# Nanobody design review: an HMA domain from Gemmatimonadota

A threonine near the end of a helix stood out on the target, an HMA domain-containing protein from Gemmatimonadota, as the place where the starting nanobody's CDR2 and CDR3 loops converged. All structures and outcomes described here were predicted by computation, and none was measured.

Target sequence: MTQRSPAQPAVTQPASASRTVTLAVKGMTCAGCVLGTQKVLTRLPGVAKADVSYEKGTAVVTYDPAKVTVEQMIAAIKTLGYTASIVAPATG

Starting nanobody: EVQLVESGGGLVEAGGSLRLSCVASGLTSDDYVLAWFRQVPGQEREFVSHIFWAFPGTYYADSVKGRFTISRDNAKNAMYLQMNELKPDDTAVYYCAAMELNALGLTEAEEYDFWGQGTQVTVSS

Folding the sequences together gives this model.
Amino acid sequence: MTQRSPAQPAVTQPASASRTVTLAVKGMTCAGCVLGTQKVLTRLPGVAKADVSYEKGTAVVTYDPAKVTVEQMIAAIKTLGYTASIVAPATG
Amino acid sequence: EVQLVESGGGLVEAGGSLRLSCVASGLTSDDYVLAWFRQVPGQEREFVSHIFWAFPGTYYADSVKGRFTISRDNAKNAMYLQMNELKPDDTAVYYCAAMELNALGLTEAEEYDFWGQGTQVTVSS
Repeated sequence: MTQRSPAQPAVTQPASASRTVTLAVKGMTCAGCVLGTQKVLTRLPGVAKADVSYEKGTAVVTYDPAKVTVEQMIAAIKTLGYTASIVAPATG
Repeated sequence: EVQLVESGGGLVEAGGSLRLSCVASGLTSDDYVLAWFRQVPGQEREFVSHIFWAFPGTYYADSVKGRFTISRDNAKNAMYLQMNELKPDDTAVYYCAAMELNALGLTEAEEYDFWGQGTQVTVSS
């Protein structure tokens, strides 16, 4: 008979999307445009949240890259008549 | 159930204008996309334009961009298509269609659940 230590307990992990991307969104000219941009992004499978700023013209999207691509986010924004592009990281 | 009734079709000379109307009833929420499609006999339905019912946002097929304008009047439960600079190639039956909001497939006719009867637009040369 061999004796072995039991396996270690499972670690509980938070449920969350694993990446964030910032998109520059051109064409949002009113307060209602923020709602539309947020809705089309959050309706994509794998998007956990979308923080849309009318003042900055940006959408900061938290997502699961296994389920959705940035190209799909850009296409979803295009359905509203806007355009979107990836914001390059700023140098500090 | 969503019901859609088109009107405003007719015969017009090339270069002319026409305005289509679609009266929608039975929208159970504000989360709909309404669209115009068109069809020539023997061909598949072609996307023309769509509009979001609850918030600003419109989109056009390249073939009509700059000539057609989609709009809506929620108080009248109506969507419109203003067609300017009409060409013989615009001749078709025009359909109003609706679907519940989805971020994908908005230009795909098979994604739309509700359809009007169609209105004929004929552009003479």

Numbering ran sequentially along each chain, without an antibody scheme. In the starting binder, H50, F52 and L106 surrounded that threonine, target T79. Binder F55 lay against target G36, K39 and L80, while binder T58 made backbone hydrogen bonds with target L80 and G81. Binder D31 paired with target K39 and R43, and CDR3 covered the target helix from K39 toward L44.

## 1. H50->L

The H50->L design ranked far worse than the starting sequence and was dropped. The CDR2 histidine had rested on target T79 and hydrogen-bonded to its backbone. Leucine could not supply that bond, which may explain why no reliable binding arrangement was predicted.

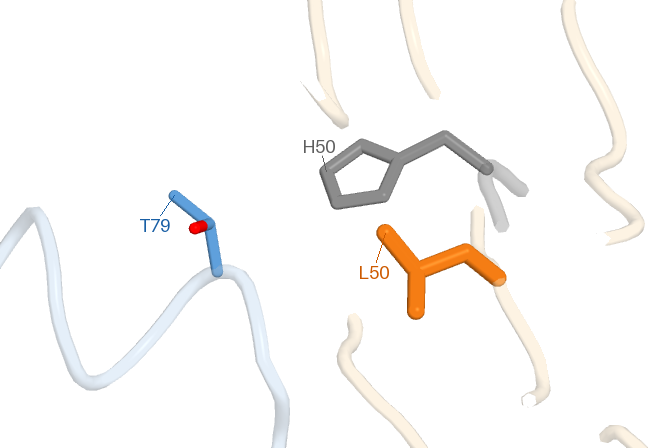
H50->L beside target T79, with the old side chain in gray, the new one in orange and the target in blue. Each close-up shows one of several predicted models, with close polar atoms joined by dashes; some don't hold up in repeat predictions, and the text doesn't count them.

## 2. D31->E and L101->F

Together, D31->E and L101->F ranked better and entered the parent sequence. In CDR1, E31 kept the salt bridge to target K39 but not to R43. In CDR3, F101 still lay against target K39 and R43 and also reached V40, though its backbone hydrogen bond to R43 disappeared. The ring plausibly covered more nonpolar surface, but neither substitution was tested alone.

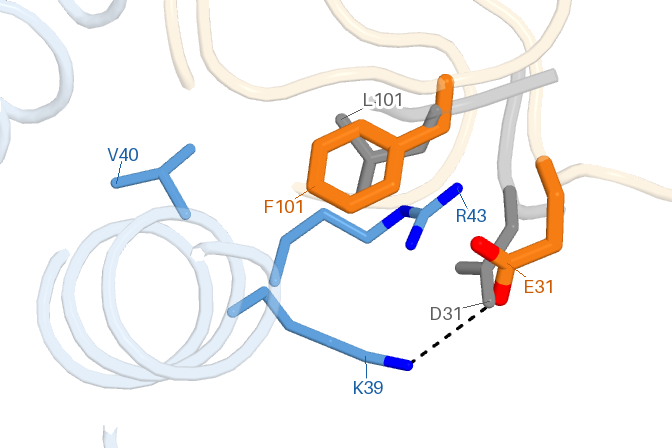
L101->F and D31->E with target K39, V40 and R43.

## 3. E31->W and P56->Q

The calculation disfavored E31->W with P56->Q, so the parent sequence stood. Tryptophan leaned on target K39 and R43 but could not form a salt bridge. In CDR2, glutamine traded proline's contact with target G32 for a hydrogen bond to the C33 backbone. Binder F101 also lost target K39, and binder A103 lost target V40 and R43, leaving several possible causes.

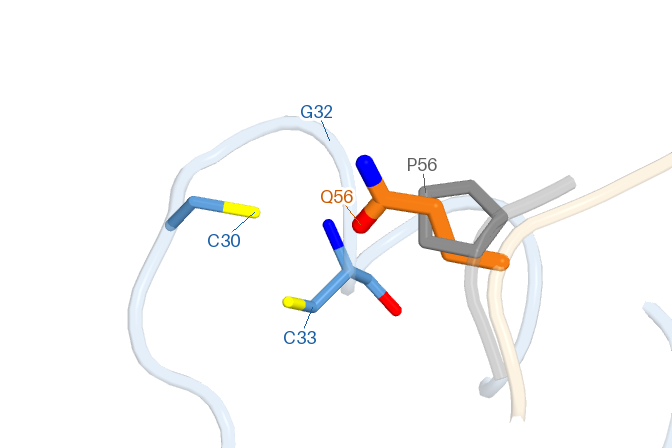
P56->Q near target C30, G32 and C33.

## 4. F52->H

F52->H was far inferior by the score and was discarded. The CDR2 phenylalanine had spanned both target helices, touching V40, T79 and L80, whereas histidine reached only L80. Binder A103 also came away from target V40, R43 and L44. A smaller, more polar ring apparently suited this hydrophobic patch poorly.

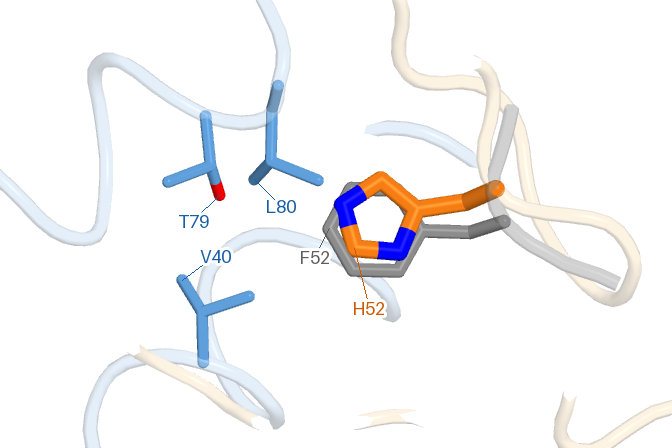
F52->H with target V40, T79 and L80.

## 5. Y59->F and M99->R

The design carrying Y59->F and M99->R was favored by the calculation and became the parent sequence. Without its hydroxyl, the CDR2 ring still sat against target K78 and T79. Neither residue at CDR3 position 99 made steady target contact, and binder A103 lost target L44. These contacts did not explain the gain.

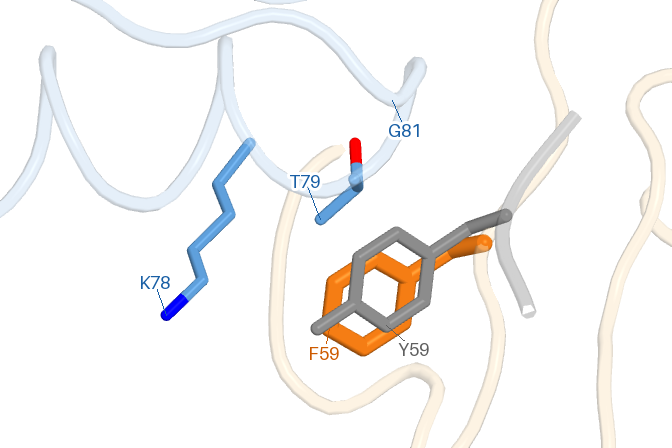
Y59->F beside target K78, T79 and G81.

## 6. D113->A

D113->A ranked level with the parent sequence and was not adopted. This CDR3 position had no lasting contact with the target before or after, so its charge probably mattered little to the interface.

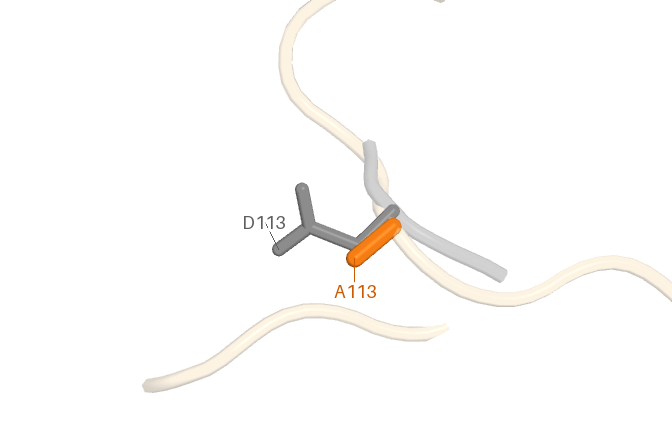
D113->A, with no target residue close enough to draw.

## 7. H50->D and G57->Y

Combining H50->D with G57->Y gave a design that ranked far worse and was set aside. It could not be placed on the target with confidence. Aspartate may have been unable to replace histidine's hydrogen bond and packing at target T79, while tyrosine may have crowded a spot where glycine had only grazed target L80. Their effects could not be separated.

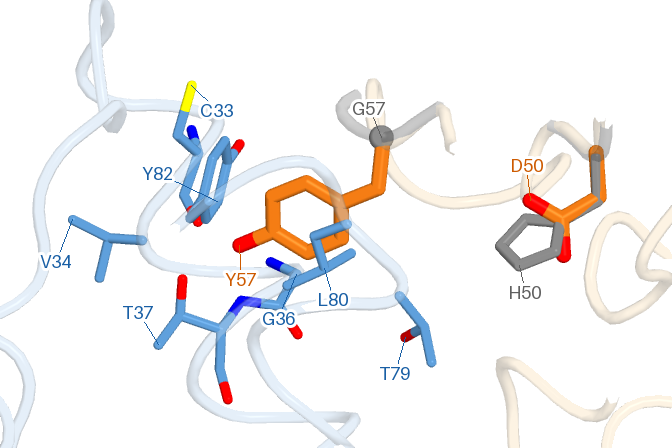
G57->Y and H50->D laid onto the earlier design's pose, near target C33, G36, T79, L80 and Y82.

## 8. A54->G

A54->G was superior by the score and joined the parent sequence. Neither alanine nor glycine steadily touched the target, so the contacts offered no explanation. Glycine's greater backbone freedom might have eased the shape of CDR2 next to binder F55.

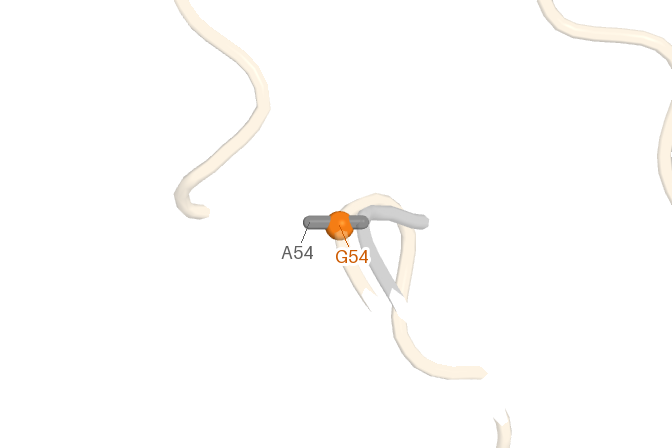
A54->G, with no target residue within drawing range.

## 9. E31->D and N102->V

The ranking was essentially unchanged by E31->D with N102->V, and neither was kept. Aspartate preserved the salt bridge to target K39, suggesting that either acid could serve. In CDR3, valine only brushed target R43, as asparagine had, while the backbone of binder F101 gained a hydrogen bond to that arginine.

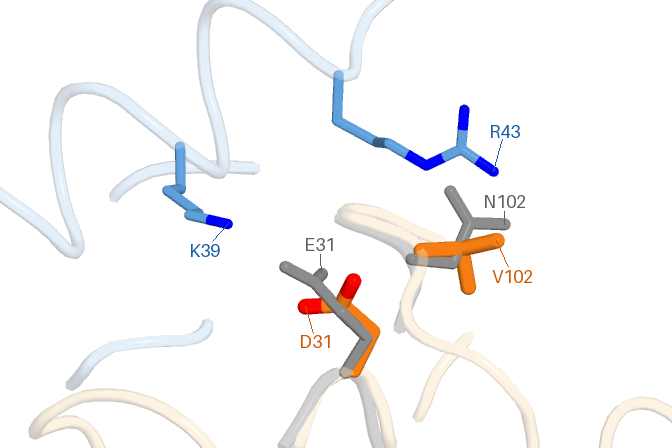
E31->D and N102->V with target K39 and R43.

## 10. E31->Y

E31->Y was strongly disfavored by the calculation, and glutamate stayed. Tyrosine lay against target K39 and hydrogen-bonded to it, replacing the salt bridge. Target R43 gained a hydrogen bond to the binder's F101 backbone but lost contact with binder A103. Together with the tryptophan and aspartate designs, this suggested that the lysine was better matched by an acid than by a bulky, neutral ring.

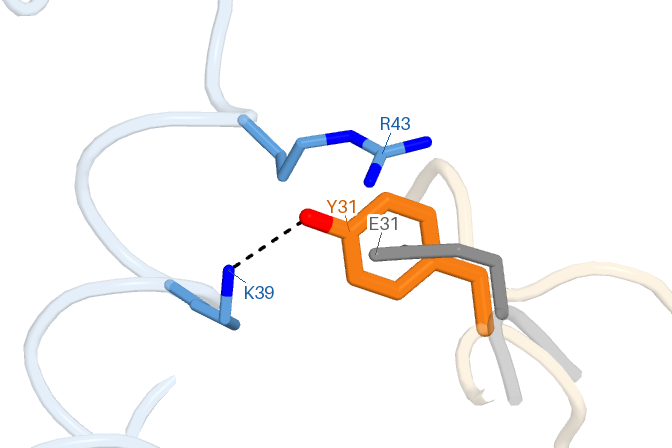
E31->Y near target K39 and R43.

## 11. P56->I and F101->Y

With P56->I and F101->Y, the design ranked far worse and went no further. Isoleucine maintained proline's contact with target G32, but tyrosine lost target K39 while keeping V40 and R43. Binder A103 shifted from target V40 and R43 to L44, and binder F59 lost target T79. An added salt bridge from binder E31 to target R43 evidently did not compensate.

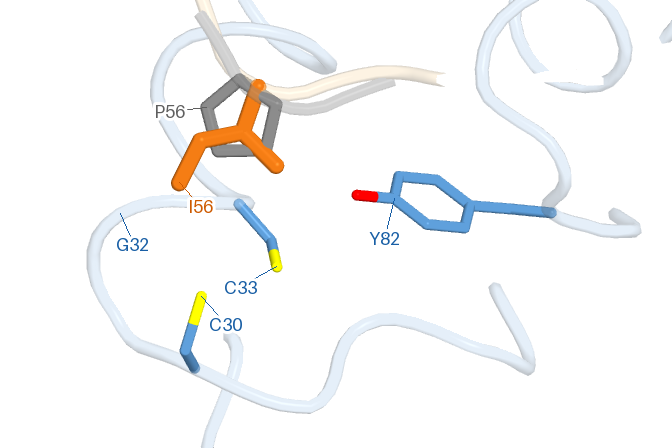
P56->I among target C30, G32, C33 and Y82.

## 12. P56->L and F101->Y

P56->L with F101->Y was far inferior by the score, leaving the parent sequence in place. Leucine touched target G32, and tyrosine again lost target K39 as binder E31 gained target R43. Binder A103 lost target V40 and R43, and binder L104 lost target A75. The repetition hinted that tyrosine's hydroxyl unsettled CDR3, although F101->Y was never isolated.

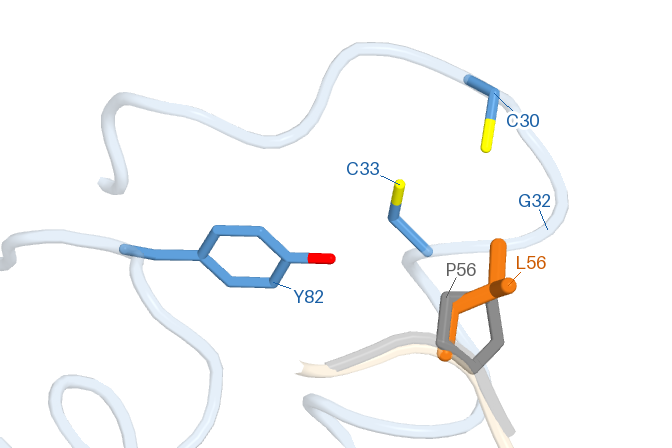
P56->L among target C30, G32, C33 and Y82.

## 13. F101->D

F101->D ranked far worse and was rejected. Aspartate formed salt bridges with target K39 and R43 and a backbone hydrogen bond to R43, and the binder's P56 backbone bonded to target Y82. However, the ring's packing vanished, binder F52 lost target T79, and binder A103 lost target V40 and R43. Covering the valine and the hydrocarbon stems of the basic residues seemed to matter more here than pairing with their charges.

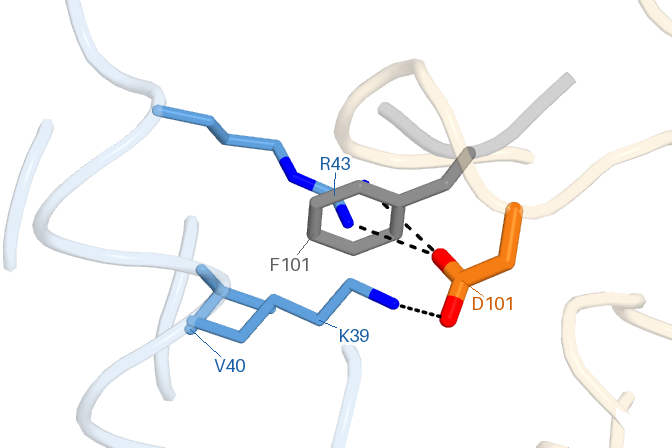
F101->D against target K39, V40 and R43.

## 14. F59->Y and L104->G

The calculation strongly disfavored F59->Y with L104->G, and neither was carried forward. Tyrosine kept the contacts with target K78 and T79. Glycine gave up the CDR3 leucine's entire seat on target L44, Q72, A75 and A76, and binder A103 lost target V40. Emptying that patch was the likelier cause, though the restored hydroxyl may have contributed.

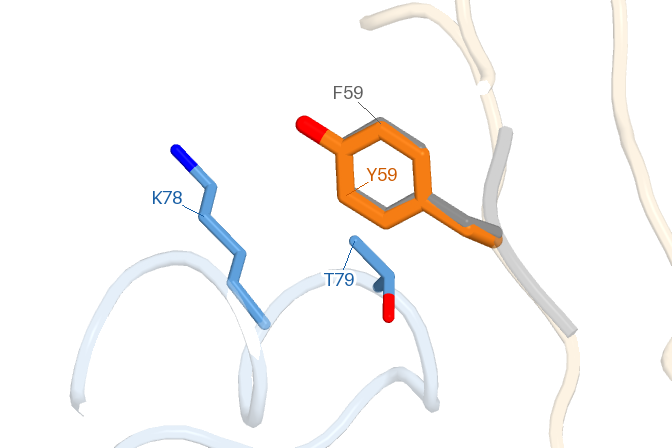
F59->Y beside target K78 and T79.

## 15. N102->D

N102->D was comparable to the parent sequence by the score and was not retained. Aspartate turned a glancing contact with target R43 into a salt bridge. The cost of stripping water from both charges may have offset their attraction.

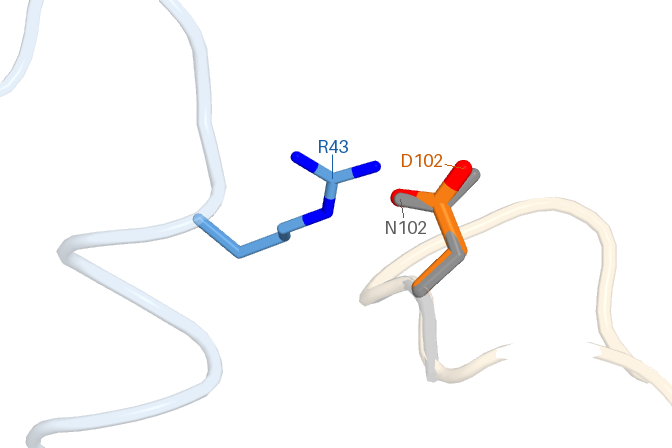
N102->D next to target R43.

## 16. F52->N and F101->E

The pairing of F52->N and F101->E ranked far worse, so both phenylalanines remained. No dependable complex was predicted. Between them, the rings had covered target K39, V40, R43, T79 and L80, and replacing both with polar side chains probably dismantled the hydrophobic center of the interface.

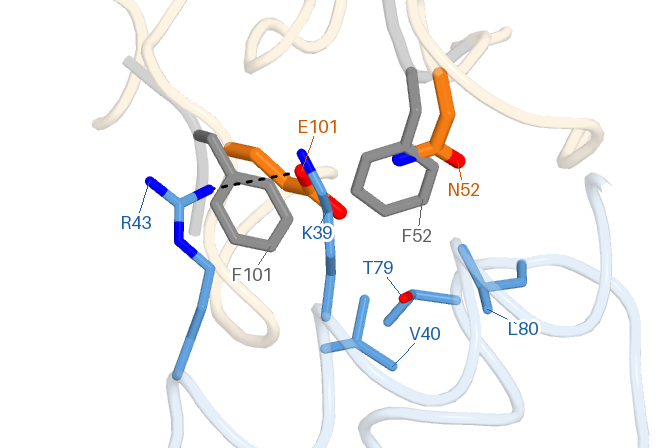
F101->E and F52->N with target K39, V40, R43, T79 and L80.

## 17. F55->I and L106->T

F55->I with L106->T was inferior by the score and was left behind. In CDR2, isoleucine held target G36 and L80 but fell short of K39, while threonine in CDR3 still touched target T79. Binder F52 lost target V40, binder A103 exchanged target R43 for A76, and binder E31 gained a salt bridge to target R43. Either isoleucine's shorter reach or threonine's polarity could have been responsible.

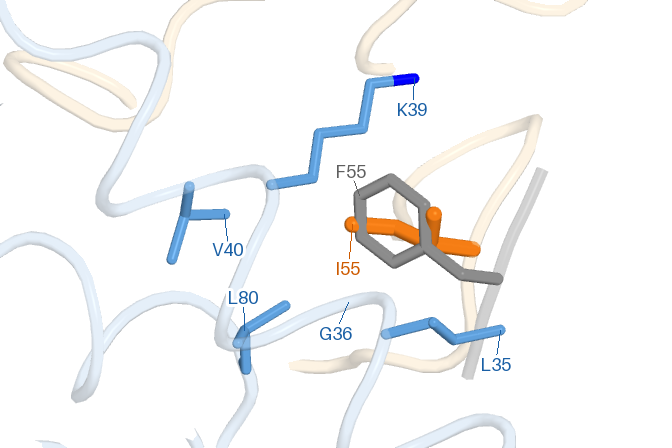
F55->I near target L35, G36, K39, V40 and L80.

## 18. P56->V

P56->V ranked about the same as the parent sequence, which kept its proline. Valine exchanged the contact with target G32 for faint ones with target C33, G36, L80 and Y82. This edge of the interface appeared to tolerate another small nonpolar residue.

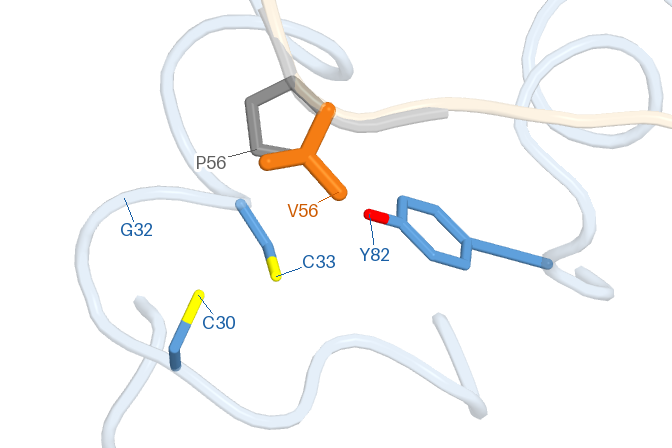
P56->V among target C30, G32, C33 and Y82.

## The final design and the target's preferences

The best design was design 8, which carried D31->E, A54->G, Y59->F, M99->R and L101->F. It ranked far better than the start, and its interface was predicted with confidence.

Final sequence: EVQLVESGGGLVEAGGSLRLSCVASGLTSDEYVLAWFRQVPGQEREFVSHIFWGFPGTFYADSVKGRFTISRDNAKNAMYLQMNELKPDDTAVYYCAAREFNALGLTEAEEYDFWGQGTQVTVSS

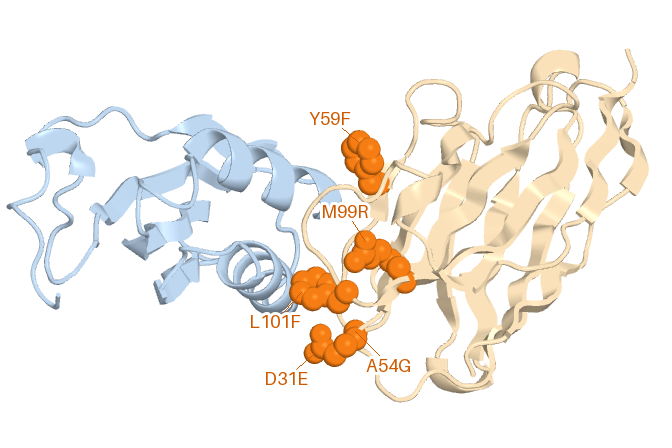
The whole final complex, with the target in pale blue, the binder in pale orange and the side chains that differ from the start as orange spheres.

The predictions favored a hydrophobic center, with binder F52 over target V40, T79 and L80, and binder F101 across target K39, V40 and R43. Binder F55, F59, A103, L104 and L106 extended that surface, although none was varied alone. The favored polar contacts were histidine at binder position 50 against the target T79 backbone and an acid at position 31 facing target K39. Binder T58, never varied, supplied backbone pairing with target L80 and G81. Glycine was preferred at binder position 54, while positions 56, 102 and 113 showed some tolerance.

The calculation disfavored polar replacements for the binder's central rings, aromatics at position 31, and designs lacking H50 or L104. Extra salt bridges to target R43 brought no evident predicted benefit and did not make up for lost nonpolar packing.